# Side-chain edits in a minibinder against bracovirus phosphatase H4

A loop proline sets its rigid ring beside a largely nonpolar stretch of helices on the target, the probable tyrosine phosphatase protein H4 of Microplitis demolitor bracovirus.

Target sequence: MEINKFICSQGPKKNSCEDFWRMVLEQESCIIVSLTETDDEDQVCYEYWVKEEDYELAFGRYVVKTLEIIEESSFTRTRLRLTDVSSDTSREIHHFWYPHWSDYGNPTNPAEILNLISKVNQKRKEMKKTADSQPGPIVVHCSAGIGRTGTFCTIDNALSQLRKEQTVCLPQTVLKIQKSKI

Starting minibinder, 91 residues: NSSLNNKPSATGLSDDMKELLLFNIFVMLENGFSSADINEMLRKLADAKSSKERKKVLRDAKDELMKVASKDAKKDFKDFKKKHPEVFTDQ

The predicted pose of the binder on its target:
């Protein structure tokens, strides 16, 4: 039985950050992988989380607080708290930010992508050991398109298939593109 | 023994071989190859019984990709080969 491991999404725009966080909460996702820069004027990906510890942003009824920022050698890992104030529901989100993958081509350093995938899978494995239920899908997004996101998921699936050694089928996965309506 | 297949890694690929695998996948996706094409390469890797055989699978796939690769992809591959020559040596 194949597992729906990923949700592939576009980077949230200024006017879709609430929808993005709603999707994260509704899908019970605990891991976000961002493959794009922020800070463009709503042309690439809006800053939907705060890059300073102990600060928060509100997007409608969703409050996102940055609890801890860990700078890794090639990516940034951020522990976030997502709160739906209307239901008093909170979830810890682990955000992996790799902004070094340009829109126009393959990454210049495959070793960095391999390390990112390894660390994301390590975190997911930890969550599966400690969760009362299986964590929701990993949300992966890039900028306006889904090219980098699709490639990330394809690589992860390929490596996973090789680890099982007797299973050679690449799952027909995604590879689900979340609709971003309220 | 559950550890039998973990070294050099659980995939049976060294770090350099993983990078070549990723490079092949990048070039395949950039050039419109399907998941079936990727699956065939992965199947050949899973069937291989030695590191030497796995390197050959990856190199053969690269050679096929070069027949249809864009000028940019060919340049990227040449740069990769300079950086990781040991994947391309006979052992």
């Amino acid at each position: 039985m194949e597992i729906n491991k990923f949700i592939c999404s576009q980077g949230p725009k200024k006017n879709s950050c609430e929808d993005f966080w709603r999707m994260v909460l509704e899908q019970e996702s605990c891991i976000i992988v961002s493959l794009t820069e922020t800070d463009d004027e709503d042309q690439v990906c809006y800053e939907y989380w705060v890059k300073e510890e102990d600060y928060e942003l509100a997007f409608g009824r969703y409050v996102v607080k940055t609890l801890e920022i860990i700078e890794e050698s090639s990516f940034t890992r951020t522990r976030l708290r997502l709160t739906d104030v209307s239901s008093d529901t909170s979830r810890e989100i682990h955000h992996f930010w790799y902004p070094h993958w340009s829109d126009y081509g393959n990454p210049t350093n495959p070793a960095e992508i391999l390390n990112l995938i390894s660390k994301v899978n390590q975190k997911r494995k930890e969550m599966k050991k400690t969760a009362d239920s299986q964590p929701g899908p990993i949300v992966v997004h890039c900028s306006a398109g889904i090219g980098r996101t699709g490639t990330f998921c394809t690589i992860d699936n390929a490596l996973s298939q090789l680890r099982k050694e007797q299973t050679v089928c690449l799952p027909q996965t995604v590879l689900k593109i979340q609709k971003s309506k309220i | 023994n559950s550890s039998l297949n973990n070294k050099p890694s659980a995939t049976g690929l060294s770090d350099d071989m993983k990078e070549l695998l990723l490079f092949n996948i990048f070039v395949m996706l950039e050039n419109g190859f399907s998941s079936a094409d990727i699956n065939e390469m992965l199947r050949k890797l899973a069937d291989a019984k030695s590191s030497k055989e796995r390197k050959k699978v990856l190199r053969d796939a690269k050679d096929e990709l070069m027949k249809v690769a864009s000028k940019d992809a060919k340049k990227d591959f040449k740069d990769f080969k300079k950086k990781h020559p040991e994947v391309f040596t006979d052992q």

That proline is target P107. In the starting design, binder helix 1 lays K18, E19, L22, F26 and L29 across target P107, P110, A111, L114, T151 and I155. Binder L42 and L45 in helix 2 meet target L162, while A10 and T11 in a binder loop reach target R163 and L162, respectively.

All structures and binding outcomes here come from computation, not experiment. Each variant is compared with the parent sequence, meaning the best design up to that point.

## F26→M

F26→M leaves predicted binding about the same. The phenylalanine in helix 1 lies against target P107, P110, T151 and I155, whereas the flexible methionine turns toward W101, N106 and P107. The binder shifts and brings its T11 and K18 to target L159, so one set of contacts may simply replace another. The edit is not kept.

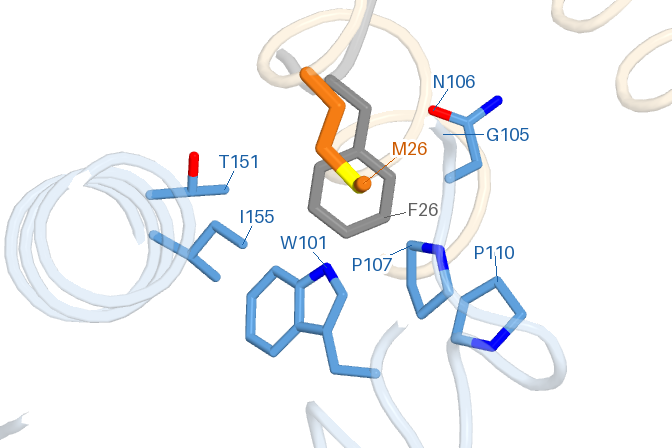
F26→M near target W101, P107 and I155, with the old side chain gray, the new one orange and target residues blue. Here and below, any dashes link polar atoms that lie close in one sampled model; the text counts only contacts that most of the models share.

## A10→I + L29→H + N39→F

With A10→I + L29→H + N39→F, the design is far less likely to bind, by the model. In the parent sequence, A10 meets target R163, L29 meets target T151, and N39 has no lasting partner. The variant cannot be placed reliably. A polar histidine may suit the helix 1 face poorly, but its effect cannot be separated from the others.

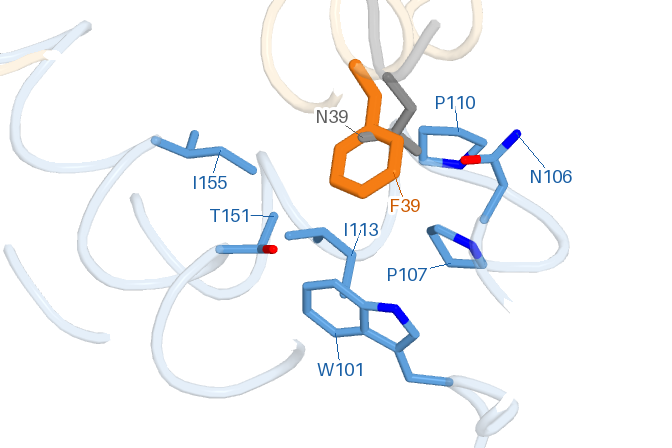
N39→F near target W101, P107 and I113, with the old binder overlaid on the new pose.

## D15→Q + F26→M + A73→Q

D15→Q + F26→M + A73→Q is expected to give a stronger binder. The pose moves, and M26 rests on target T108 and T151. Binder F23 gains target P110, and binder I25 gains target T154. Q15 in helix 1 grazes target A111 and L114, where aspartate has no regular contact, while position 73 in helix 4 still has none.

Since F26→M alone changes little, the gain probably needs at least one of the glutamines. All three edits enter the parent sequence.

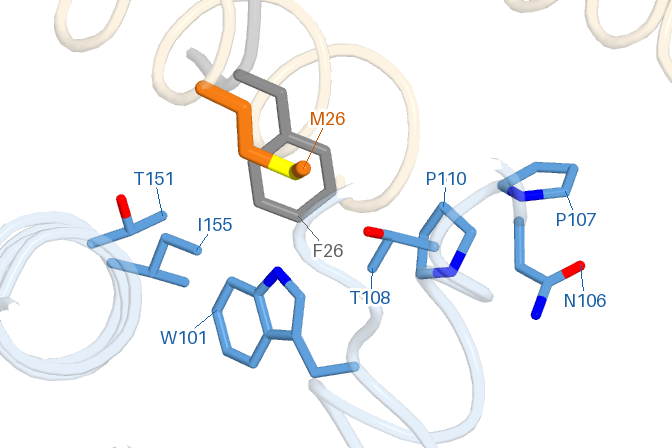
F26→M among target P107, T108, P110 and T151.

## Q15→L + E19→Y + R43→M

A weaker binder is expected from Q15→L + E19→Y + R43→M. Y19 keeps the glutamate's contacts with target P110 and A111 and adds L114, which binder L15 only brushes. In helix 2, M43 reaches target I177 and Q178. However, the binder shifts, parting its L22, F23 and I25 from target I113, P110 and T154, respectively. Those losses along helix 1 may outweigh the added nonpolar surface.

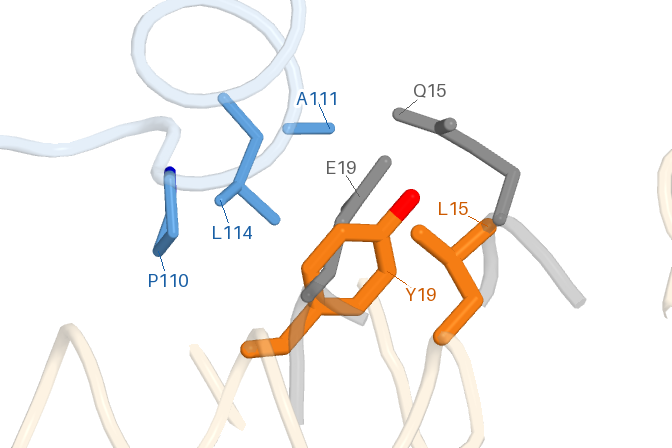
E19→Y and Q15→L beside target P110, A111 and L114.

## A10→Q + T11→Q + L13→V

The model rates A10→Q + T11→Q + L13→V much less likely to bind. In the parent loop, T11 nestles against target L159, L162 and R163, while A10 and L13 make only glancing contact. No dependable pose emerges for the variant. A long polar glutamine may fit badly where compact threonine sits, though all three edits could contribute.

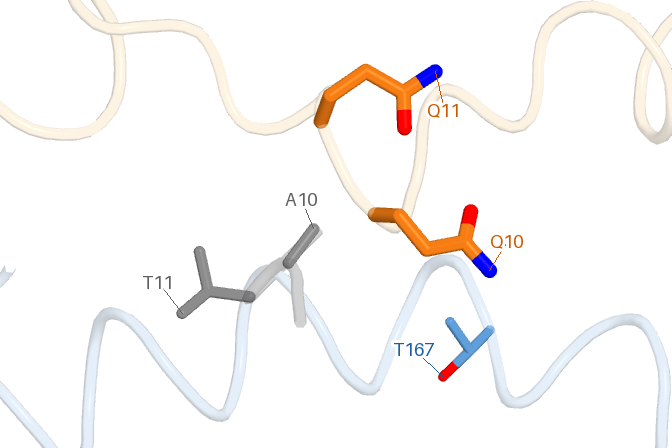
A10→Q and T11→Q near target T167, with the old binder superimposed on the new pose.

## S9→Y + M26→T

S9→Y + M26→T is about as likely to bind as the parent sequence, by the model. Unlike serine, Y9 in the loop lies along target L162 through E165, and it forms a hydrogen bond with R163, backbone to backbone. Meanwhile, the shorter T26 gives up target T108 and T151 for N106. A gain in the loop may offset a loss in the helix, and neither edit is kept.

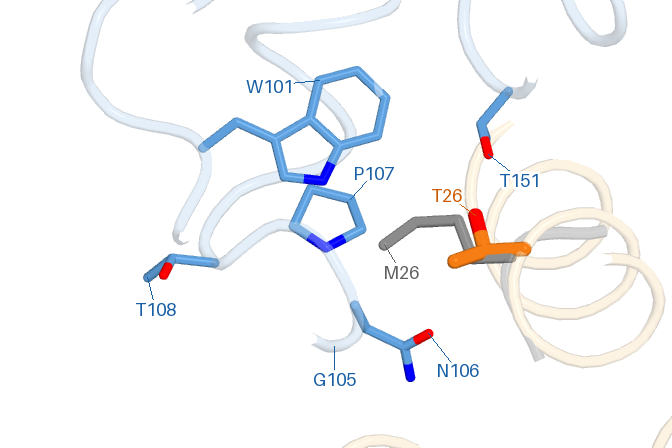
M26→T with target N106, T108 and T151.

## T11→Y

On its own, T11→Y is expected to make a weaker binder. Tyrosine retains target L162 and R163 but loses L159. As the pose changes, binder I25 leaves target T154, binder L45 leaves target L162, and binder E30 approaches the likewise negative target D103. The ring seems too large to fit this loop position without displacing the helices.

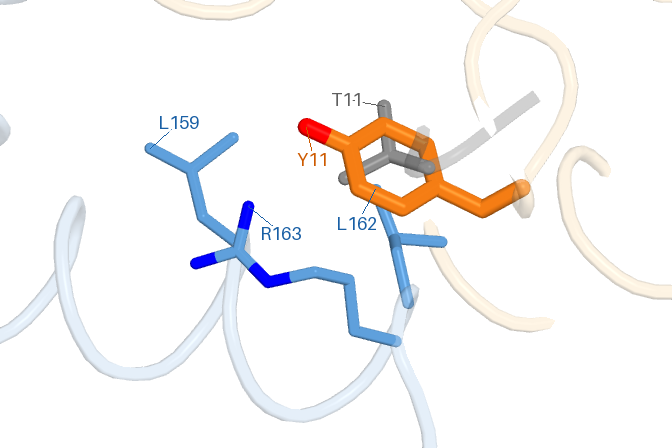
T11→Y beside target L159, L162 and R163.

## N39→S

N39→S makes no real difference to predicted binding and is not carried forward. The asparagine in helix 2 only skims target V168, and serine has no consistent partner. The binder repositions, its L4 and N5 finding new contacts while its F23 and I25 lose target P110 and T154. These changes may roughly cancel.

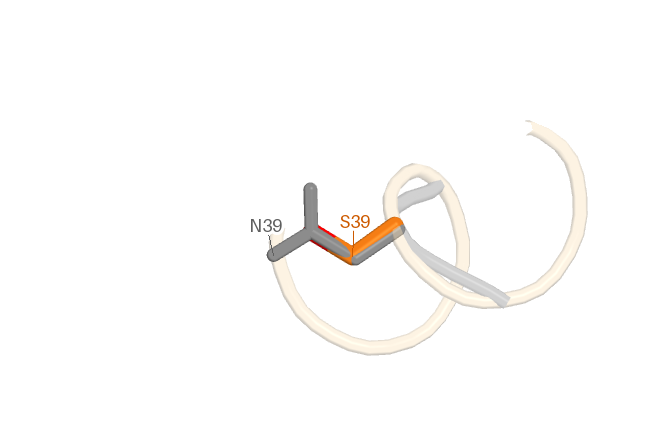
N39→S, with the old binder overlaid on the new pose and no target residue near enough to draw.

## I25→V + S35→M

I25→V + S35→M is expected to be a far weaker binder. In the parent sequence, I25 in helix 1 sits against target T154 and I155, while S35 in helix 2 has no stable contact. The variant's placement is uncertain. Valine is a carbon shorter and may underfill the space, but the added methionine could also be responsible.

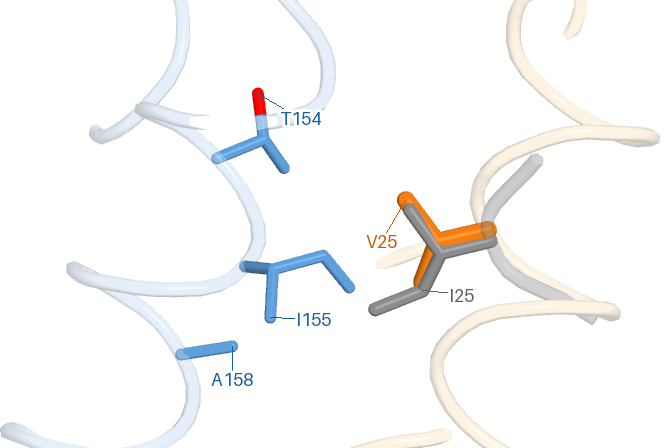
I25→V near target T154, I155 and A158.

## L22→W + A46→T

Binding becomes much less likely with L22→W + A46→T, by the model. Binder L22 lies in the middle of the interface among target P110, I113, L114 and I155, whereas A46 is peripheral. With no trustworthy pose for the variant, crowding by the bulky tryptophan is plausible but unproven.

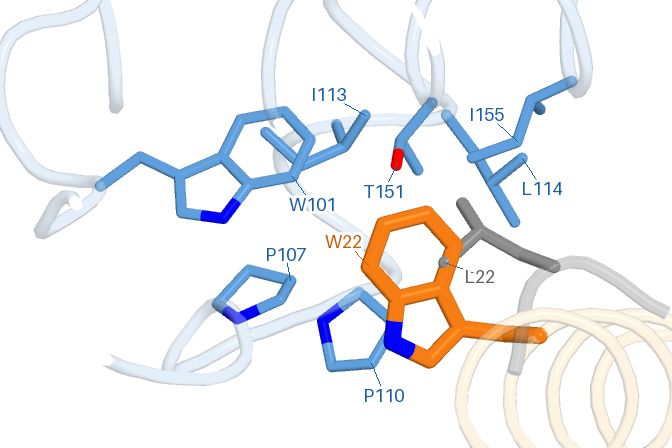
L22→W amid target P110, I113, L114 and I155.

## S9→E + T11→M

S9→E + T11→M yields what is expected to be a much weaker binder. The parent's S9 holds no regular contact, but its T11 fits against target L159, L162 and R163. The variant settles into no convincing position. The result agrees with a preference for a compact residue at binder position 11, although the new negative charge may matter too.

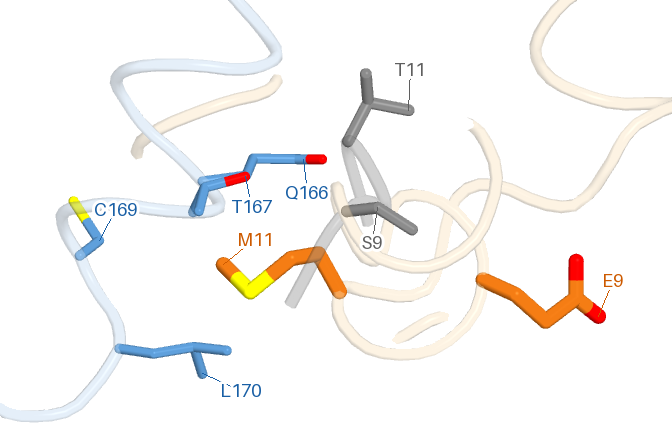
T11→M and S9→E near target Q166, T167 and L170, with the old binder laid over the new pose.

## S9→K + S35→F + A46→S

By the model, S9→K + S35→F + A46→S is far less likely to bind. Of the original residues, only A46 reaches the target, lightly touching L162, Q166 and V168, and the variant has no reliable pose. The contacts do not explain so large a loss.

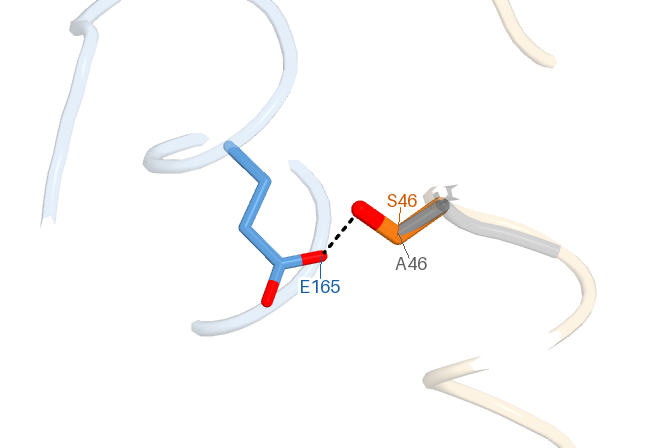
A46→S near target E165, with the old binder superimposed on the new pose.

## L29→N + S35→I

L29→N + S35→I is expected to weaken binding. Leucine covers target T151 and T154, whereas asparagine makes a hydrogen bond to T151. Binder I35 gains target L170, but binder F23 and I25 lose target P110 and T154. A polar group must shed water to bond at an interface, so the new bond may not repay the lost nonpolar packing.

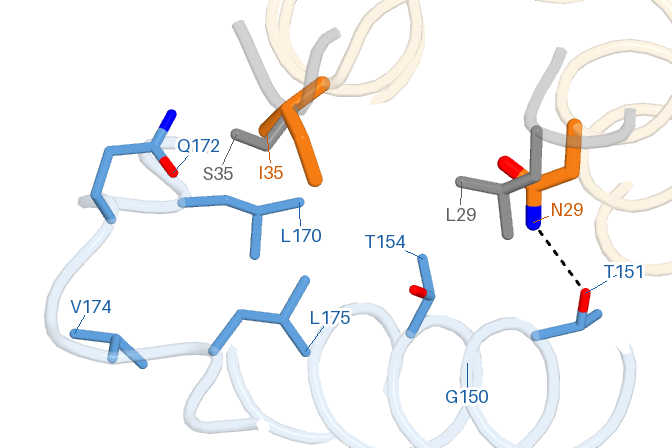
L29→N and S35→I with target T151, T154 and L170.

## D76→A

The single edit D76→A makes the design more likely to bind, by the model, and joins the parent sequence. Both side chains, in helix 4, just graze target P107, and elsewhere binder A46 gains target E165. Removing a carboxylate near the nonpolar proline ring may help, as may alanine's preference for helices. The local contact itself hardly changes.

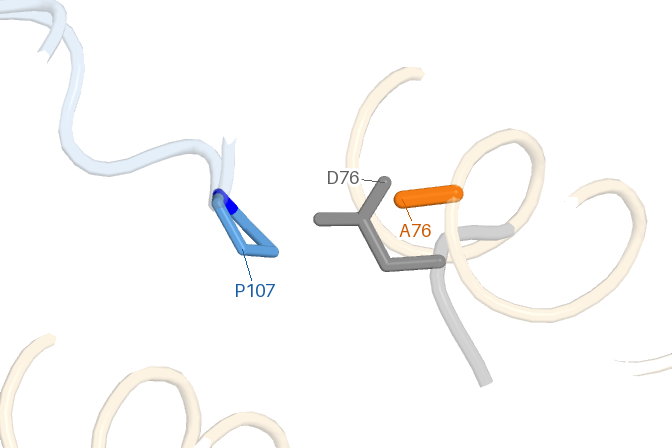
D76→A beside target P107.

## T11→N + K18→M

A far weaker binder is expected with T11→N + K18→M. N11 keeps threonine's contacts with target L162 and R163, and M18 presses more closely on target L114 than lysine does. Binder M26 trades target P107 for T108, and binder L42 loses target L162. Asparagine lacks threonine's methyl group and may suit that leucine less well, but these modest changes only partly explain the drop.

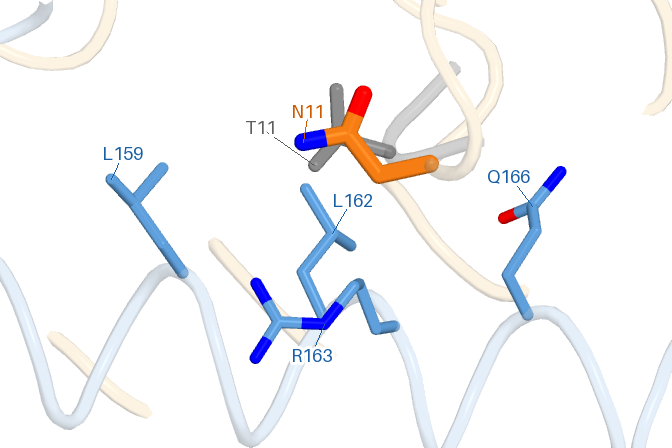
T11→N with target L159, L162, R163 and Q166.

## L22→A + D72→G

L22→A + D72→G is expected to be a far stronger binder, and both edits are carried forward. Alanine keeps target L114 and I155 while giving up the leucine's contacts with P110 and I113. In helix 4, G72 comes within light contact of target G105, N106 and P107, where aspartate has no steady partner. The binder shifts, bringing its K18 to target L159, its I25 to target I155, and its M26 from target P107 to T108.

Smaller side chains may let the helices seat more closely, and losing a charge beside the target loop may also help. No variant separates the two edits.

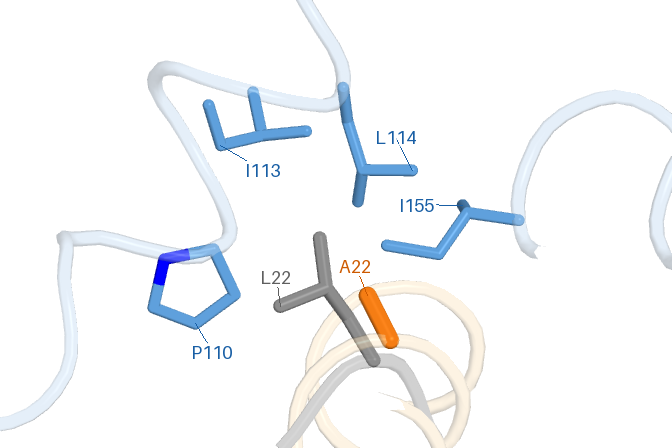
L22→A among target P110, I113, L114 and I155.

## A10→V + A46→N

With A10→V + A46→N, the model finds binding less likely. Each position keeps its partner: target R163 for V10 and target E165 for N46. The binder loop gains contact with target Q166, including a hydrogen bond from the G12 backbone, but binder K18 loses target L159. The larger side chains may disturb the fit at this end, though the contacts give no clear cause.

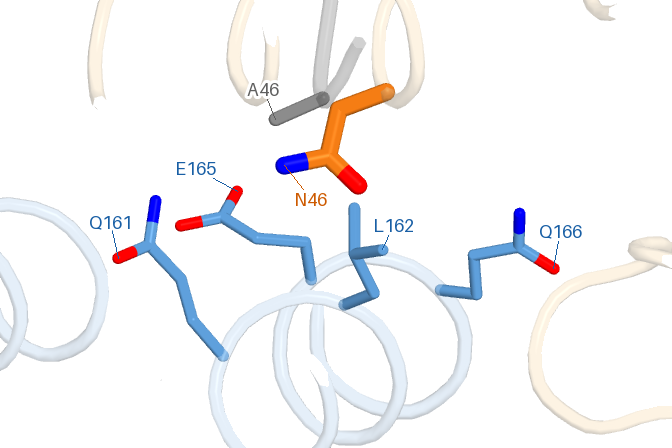
A46→N near target Q161, L162, E165 and Q166.

## D16→P + F23→M

D16→P + F23→M is expected to be a slightly stronger binder and becomes the parent sequence. M23 lies on target P107 and P110 just as phenylalanine does, and position 16 has no lasting contact in either form. Proline may steady the start of helix 1, or methionine may adapt better to the target's rings, but the unchanged contacts cannot tell these apart.

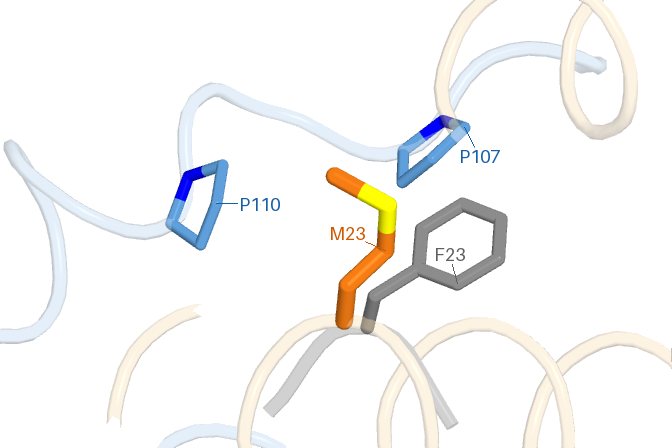
F23→M against target P107 and P110.

## Q15→E + A46→S

Predicted binding holds roughly level with Q15→E + A46→S, so the parent sequence stays. E15 loses glutamine's faint contact with target L114, and S46 leaves target E165 to brush L162. Binder N5 gains a hydrogen bond to target K164, and binder L29 reaches target Q178 and I182. Both edited positions appear to tolerate these small changes at the rim.

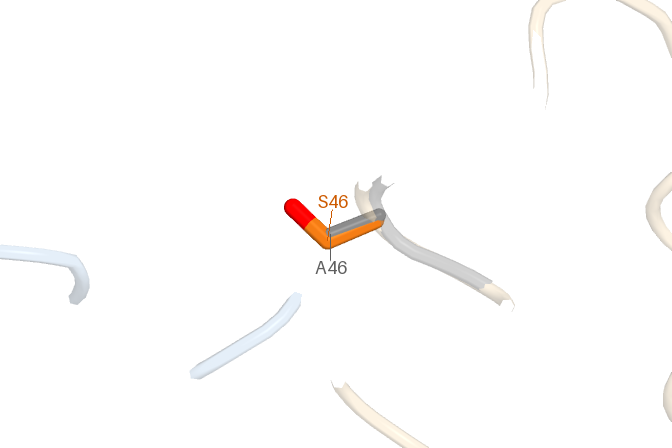
A46→S, with the old binder overlaid on the new pose and no target residue within drawing distance.

## D15→Q + D16→P + L22→A + F23→M + F26→M + D72→G + A73→Q + D76→A

The best design overall carries these edits. It is expected to be a far stronger binder than the starting design, and its interface is predicted with confidence.

Final sequence: NSSLNNKPSATGLSQPMKELLAMNIMVMLENGFSSADINEMLRKLADAKSSKERKKVLRDAKDELMKVASKGQKKAFKDFKKKHPEVFTDQ

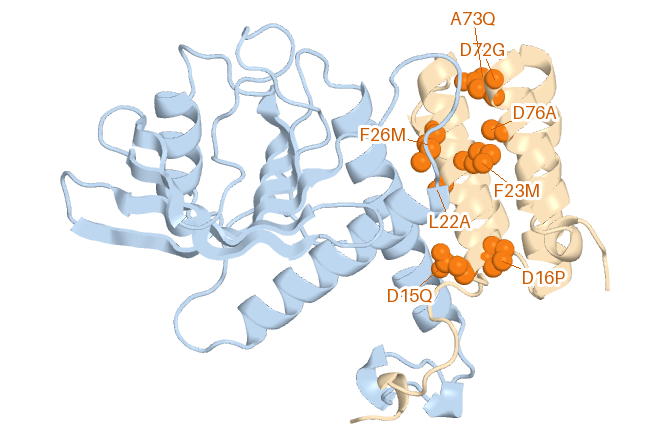
The whole final complex, with the target pale blue, the binder pale orange and side chains that differ from the start as orange spheres.

## What this target wants from a binder

The predictions favor a mostly nonpolar helix 1 face with little bulk at its center. Binder A22 meets target L114 and I155, while flexible M26 spans target P107, T108, P110, I113, T151 and I155. Binder M23 and V27 cover target P107, and the aliphatic I25 and L29 together cover target T151, T154 and I155. The long side chains of binder K18 and E19 add packing at the edge.

Near the target's proline loop, the favored helix 4 has small, uncharged residues at positions 72 and 76 in place of aspartates. In that arrangement, binder Q73 and the nearby loop residue S70 form hydrogen bonds with the backbone of target G105. At the other end, the predictions favor compact A10 and T11 against target R163, with binder T11, L42 and L45 gathered around target L162.

The clearest thing to avoid is tyrosine at binder position 11, and every other replacement tried there also belongs to a variant predicted to be weaker. Tryptophan at 22, valine at 25, polar residues at 29 and large nonpolar residues at 35 are suspect as well, though each appears only alongside other edits. Extra contacts at the rim do not reliably improve predicted binding, particularly when helix 1 loses packing in exchange.